# Mutational analysis of a minibinder against a SUF system NifU family protein

The target is a bacterial SUF system NifU family Fe-S cluster assembly protein, with the sequence: MAWEALNDLYREVILDHYKNPRHHEKIEPHDVEQEGFNPLCGDQLTLQLKINSGKIENVGCWGKGCSISQASASILTECIYGKALEEVLSEASFFKEVMQGKSKIEEKDVGDLEALSGVQKFPVRIKCALLAWTTLEEALRFYEKTHVSSLK

The starting design is a 68-residue minibinder: DLEKLVEEVVDEKAKEFGGPIEEYEMLKFDVIDYIVEQDPDYSLEEVLEIAKIAEKRLKEIIKKLENQ

Every structure and binding effect described here is predicted by computation, and none is measured.

The site is largely helical. From the binder's second helix, F29 rests against target I14, L15 and I68, and M26 against target V119 and F122. Binder D30 and D33 form salt bridges with target R125. The following loop hydrogen-bonds through its backbone to target K19, and the third helix runs past target L15, R11 and W3. The starting design serves as the first lead.

## Trial 1: E25Y+Y42F+E55P

E25Y+Y42F+E55P is predicted to bind far worse than the current lead and is discarded. In the lead, binder E25 hydrogen-bonds to target W3, and binder E55 pairs with target R11. The variant cannot be placed reliably. Proline at 55 removes the charge and probably distorts the third helix. Y42F seems a less likely cause, since that position holds target K19 through its backbone.

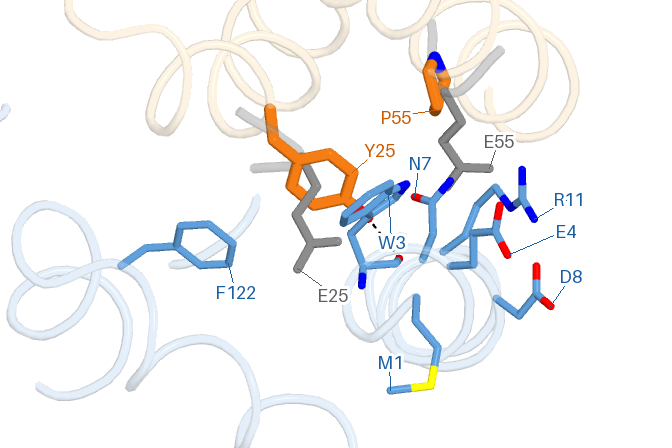
E25Y and E55P, with old side chains in gray, new ones in orange, and target residues including W3, D8 and R11 in blue. Throughout, dashed lines are the polar contacts of just the one model drawn; a bond that most other predictions lack is treated as absent in the text.

## Trial 2: E22D+D33K

With E22D+D33K, computed binding drops sharply, and the lead stands. Binder D33 hydrogen-bonds to target S67 and pairs with target R125, whereas lysine merely lies against target G65 and C66. Position 22 only grazes target F122 in either form. The likelier cause is therefore the charge reversal, which removes a hydrogen-bond acceptor and brings a positive group near an arginine.

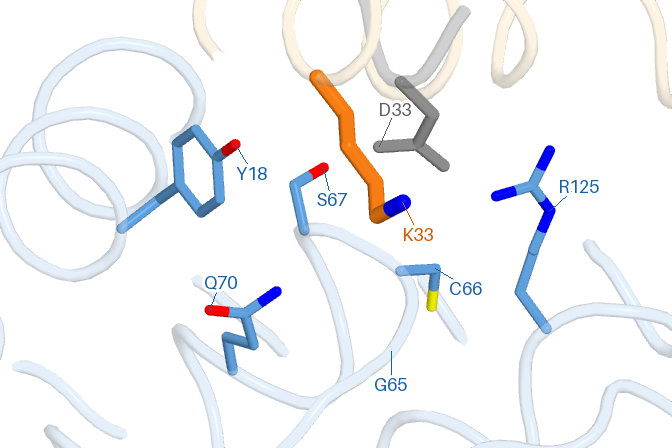
D33K beside target G65, C66, S67 and R125.

## Trial 3: K28A+V36I

K28A+V36I is expected to hurt and is not kept. Position 28 remains at the margin of the interface, and isoleucine at 36 meets target Y18 as valine does. The binder as a whole shifts, however, and its F29 leaves target I14 and L15 for L9, F122 and R125. That displacement may account for the loss, but the local contacts do not reveal its origin.

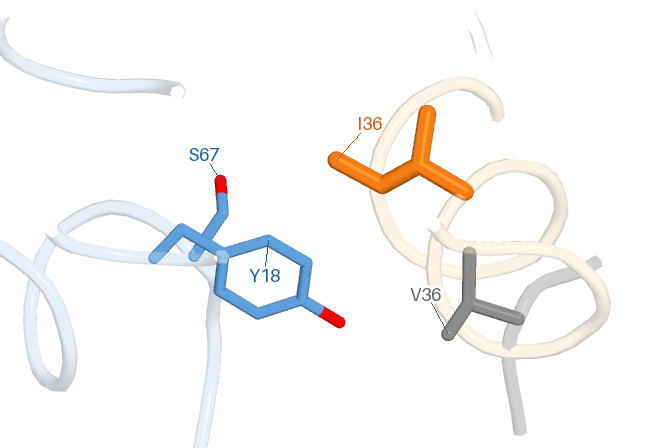
V36I with target Y18 and S67.

## Trial 4: E23L+L48A

By the model, E23L+L48A is far less likely to bind, so the lead is unchanged. Before mutation, binder E23 contacts target F122, and binder L48 covers target E12 and L15. No dependable arrangement emerges afterwards. Alanine is probably too short to shield target L15, although its effect cannot be separated from that of E23L.

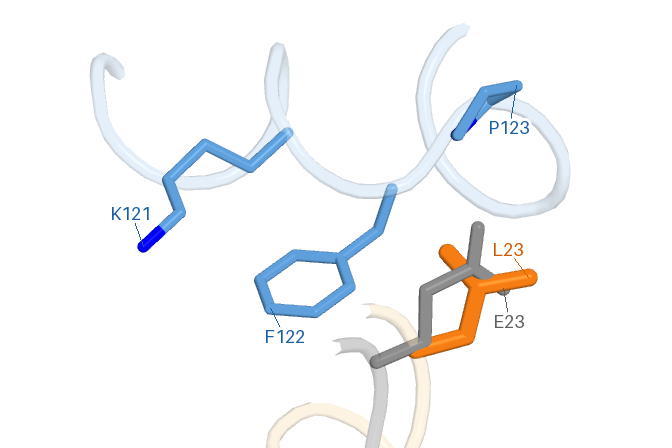
E23L near target K121, F122 and P123.

## Trial 5: E25P+K28M

E25P+K28M is predicted to bind better and becomes the current lead. Proline gives up the glutamate's hydrogen bond to target W3 but nestles among target A2, W3, L6 and F122. Methionine settles against target R11, which lysine hardly reaches. Binder E55 and L58 also gain contact with target W3, while binder F29 loses target L15. Plausibly, proline suits the nonpolar patch and methionine avoids repelling the arginine, but neither mutation is tested alone.

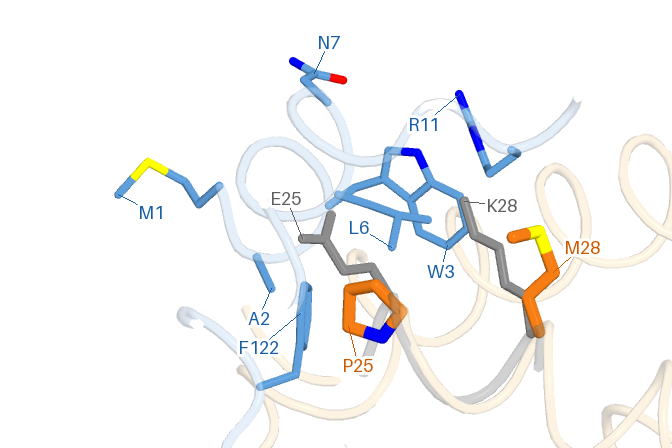
E25P and K28M among target A2, W3, L6, R11 and F122.

## Trial 6: P25A+D33V+L48G

P25A+D33V+L48G is predicted to be strongly deleterious and is rejected. The model finds no convincing complex, and each mutation could contribute. Alanine offers target W3 and F122 less surface than proline, and valine cannot reproduce the aspartate's polar bonds to target S67 and R125. Glycine removes the side chain covering target L15 and may loosen the binder's helix.

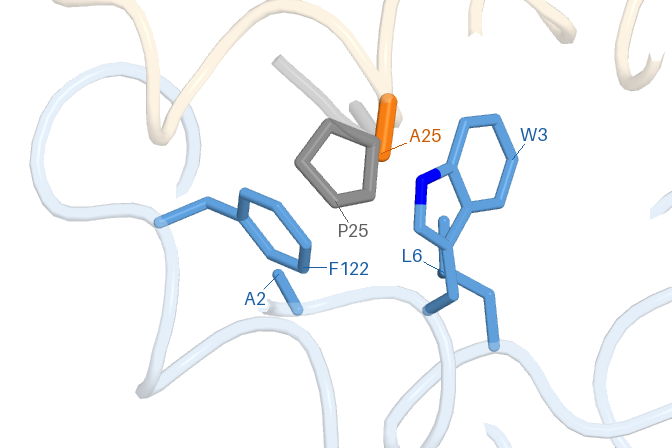
P25A with target A2, W3, L6 and F122.

## Trial 7: I32V+V47L+L58F

Computed binding goes up with I32V+V47L+L58F, and all three mutations pass into the lead. Valine at 32 draws back from target L15, leucine at 47 keeps target K19 but leaves L15, and phenylalanine at 58 stays on target W3. Meanwhile binder F29 gains target L6 and L15, and binder M26 gains target V119, although binder D33 loses its salt bridge. The benefit may lie in this wider repacking.

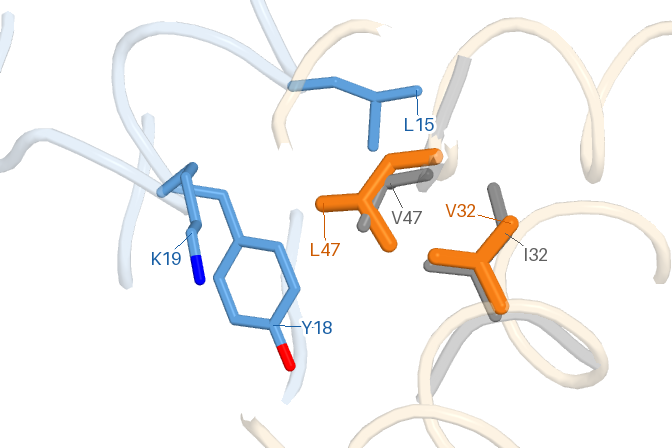
V47L and I32V beside target L15, Y18 and K19.

## Trial 8: E23K+M26T+L48F

E23K+M26T+L48F is expected to hurt badly and is set aside. In the lead, binder M26 reaches target I68, V119, F122 and R125, a span that short, branched threonine is unlikely to cover. Phenylalanine at 48 may crowd target E12 and L15, and lysine reverses a charge near target F122. These remain conjectures, because the variant's position on the target is unresolved.

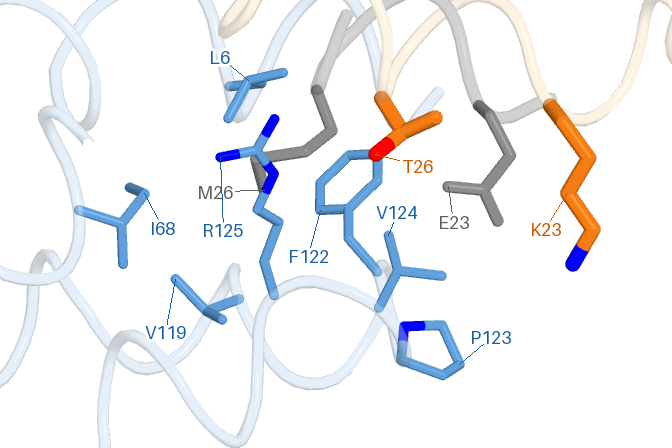
M26T and E23K with target I68, V119, F122, P123 and R125.

## Trial 9: F29R+E55Y+F58L

The model rates F29R+E55Y+F58L much less likely to bind, and the lead is retained. Binder F29 normally sits among target L6, R11, I14, L15 and I68, where arginine would bring a charge into mostly hydrophobic surroundings. Tyrosine at 55 forfeits the salt bridge to target R11, and leucine at 58 offers target W3 a smaller partner. No trustworthy structure is available to distinguish these effects.

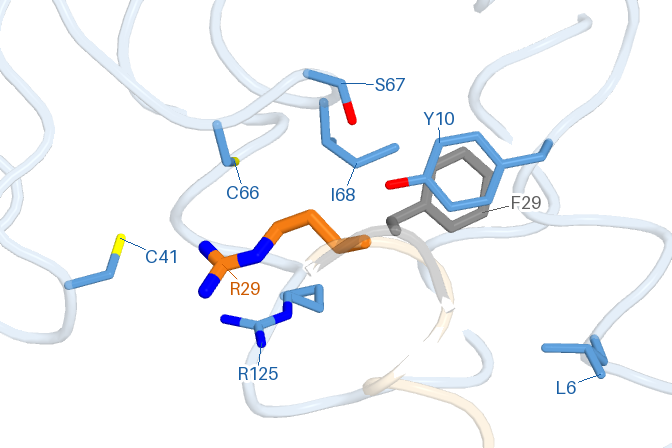
F29R near target L6, Y10, S67, I68 and R125.

## Trial 10: L47F+E55G

L47F+E55G sends computed binding steeply down and is not carried forward. In the lead, binder L47 leans on target K19, while binder E55 touches target W3 and pairs with target R11. The variant has no well-defined placement. Glycine would erase the glutamate's contacts and favor a less ordered helix, and the larger ring at 47 may also fit poorly.

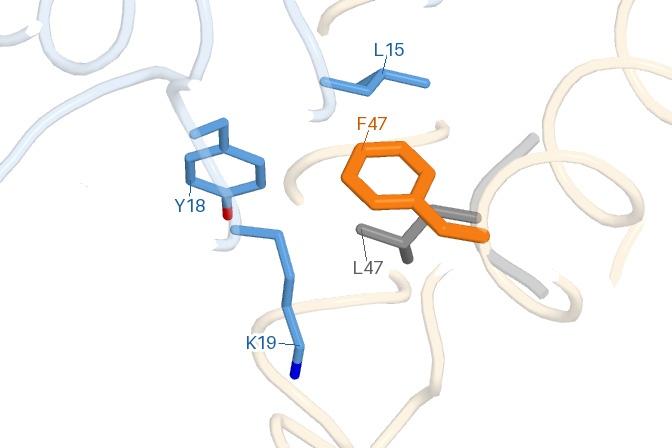
L47F, overlaid on the earlier design's pose, with target L15, Y18 and K19.

## Trial 11: Y24F+D41G+Y42I

Y24F+D41G+Y42I is predicted to bind much worse, leaving the lead in place. The local contacts do not explain this: positions 24 and 41 remain peripheral, and position 42 keeps its backbone hydrogen bond to target K19. Yet the binder moves, its P25 losing target F122 and its M26 losing target I68 and V119. An altered loop may change how the helices are presented.

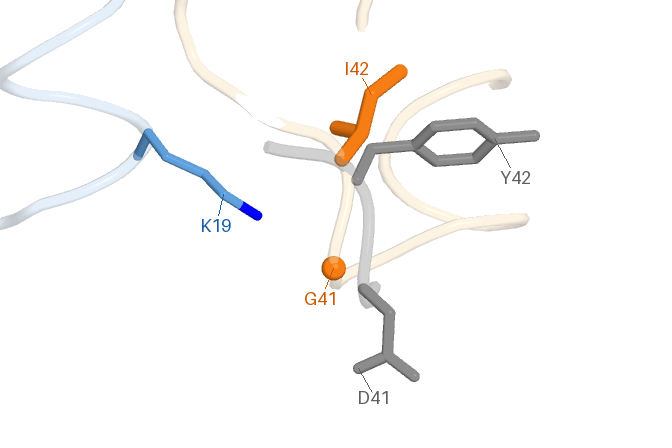
Y42I and D41G beside target K19.

## Trial 12: F29E+E55P

F29E+E55P is predicted to be highly deleterious and is dropped. The model cannot settle on a bound geometry. Glutamate at 29, like arginine earlier, would face target L6, I14, L15 and I68 with a charged group in place of a nonpolar ring. Proline at 55 again removes the partner of target R11 and probably strains the helix.

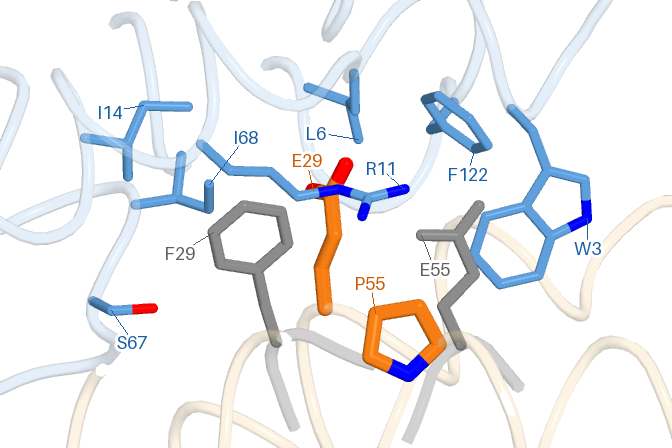
F29E and E55P, superposed on the earlier design's pose, with target W3, L6, R11, I14 and I68.

## Trial 13: A14V+F58L

With A14V+F58L, computed binding goes down, and the lead holds. Position 14, in the binder's first helix, makes no lasting target contact, and leucine at 58 still meets target W3. Binder I62 gains that tryptophan, while binder P25 loses target A2. These small changes offer no clear explanation; the cost could come from the missing ring or from valine's effect on the binder's fold.

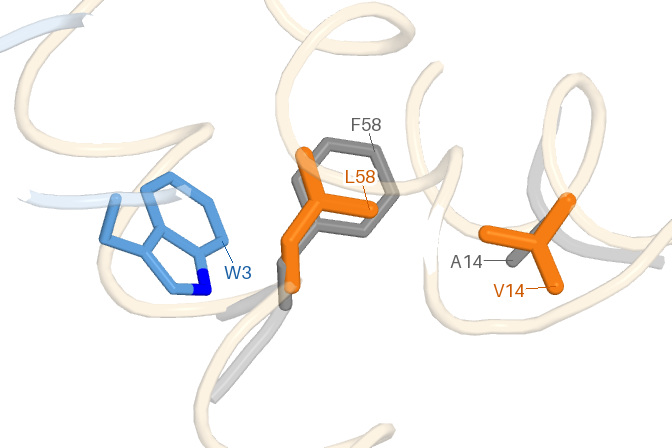
F58L and A14V, shown with target W3.

## Trial 14: E22V+S43L+E55L

E22V+S43L+E55L is expected to hurt severely and is not adopted. Binder E22 and S43 only skim the target in the lead, whereas binder E55 forms the salt bridge with target R11. The variant yields no credible complex. Because leucine is well suited to helices, the result suggests that the glutamate's charge matters, though the other mutations may share responsibility.

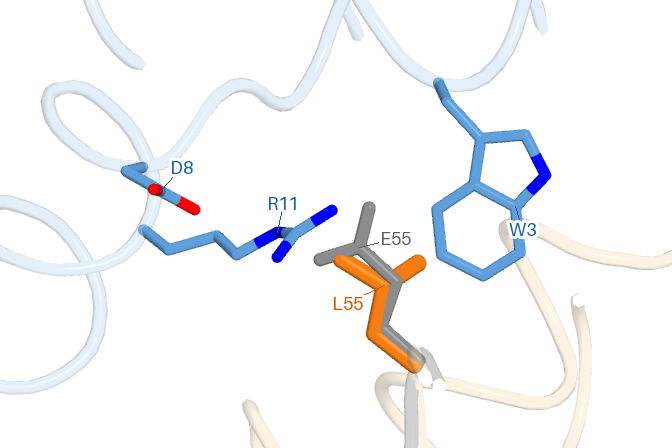
E55L, laid onto the earlier design's pose, with target W3, D8 and R11.

## Trial 15: V31A+A51L+F58L

V31A+A51L+F58L is predicted to be beneficial and gives the new lead. Alanine at 51 scarcely reaches target L15, but leucine lies against both L15 and R11. Position 31 stays off the interface, and position 58 keeps target W3. Binder E23 gains target F122 and a hydrogen bond to the backbone of target V124, while binder M26 loses target V119. Filling space at 51 is the most plausible cause, particularly as F58L also appears in unfavorable variants, but it is not isolated.

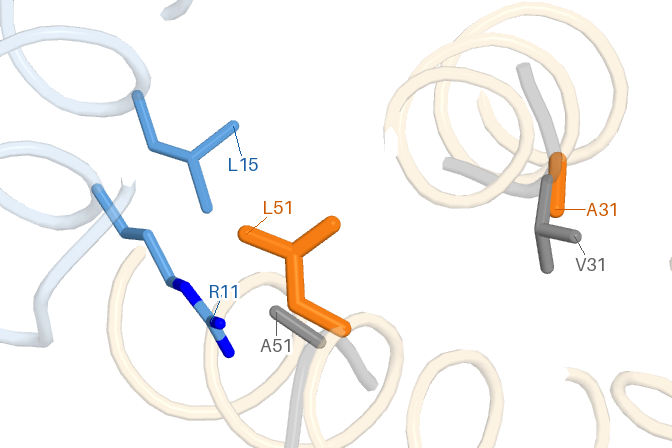
A51L and V31A with target R11 and L15.

## Trial 16: D1N+D41N+L48K

D1N+D41N+L48K is predicted to bind worse and is not retained. Positions 1 and 41 have little or no contact with the target. Lysine at 48 keeps target E12 and L15 and adds a salt bridge to E12, but loses target R11. Binder E23 also loses its hydrogen bond to target V124. The new ion pair may not repay the loss of leucine's nonpolar bulk.

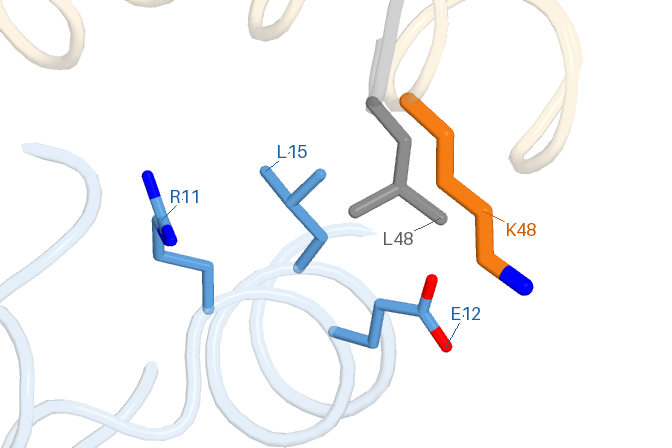
L48K beside target R11, E12 and L15.

## The resulting design

The best design overall is the lead from trial 15: DLEKLVEEVVDEKAKEFGGPIEEYPMLMFDAVDYIVEQDPDYSLEELLEILKIAEKRLKEIIKKLENQ

It carries E25P+K28M+V31A+I32V+V47L+A51L, with position 58 back at leucine. It is predicted to bind far better than the starting design, and its interface is modelled with confidence.

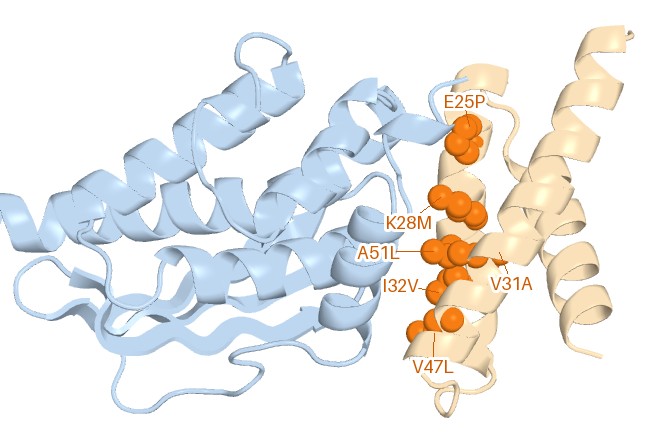
The whole final complex, with the target in pale blue, the binder in pale orange and the side chains that differ from the start as orange spheres.

## What the target wants from a binder

Since every trial combines mutations, preferences at single positions are inferred. The predictions favor a hydrophobic center, with an aromatic ring at binder 29 against target L6, I14, L15 and I68, and a long nonpolar side chain at 26 reaching target I68 and F122. Around it, they favor proline at binder 25 against target W3, methionine at 28 beside target R11, and leucines at 48 and 51 over target L15.

The favored polar anchors are binder D30 opposite target R125, binder D33 at target S67, binder E55 paired with target R11, and a loop backbone that hydrogen-bonds to target K19. The predictions argue against a charge at binder 29, loss of the acid at 33 or 55, a shortened side chain at 26, replacement of leucine at 48, remodelling of loop positions 41 and 42, and proline or glycine within the third helix.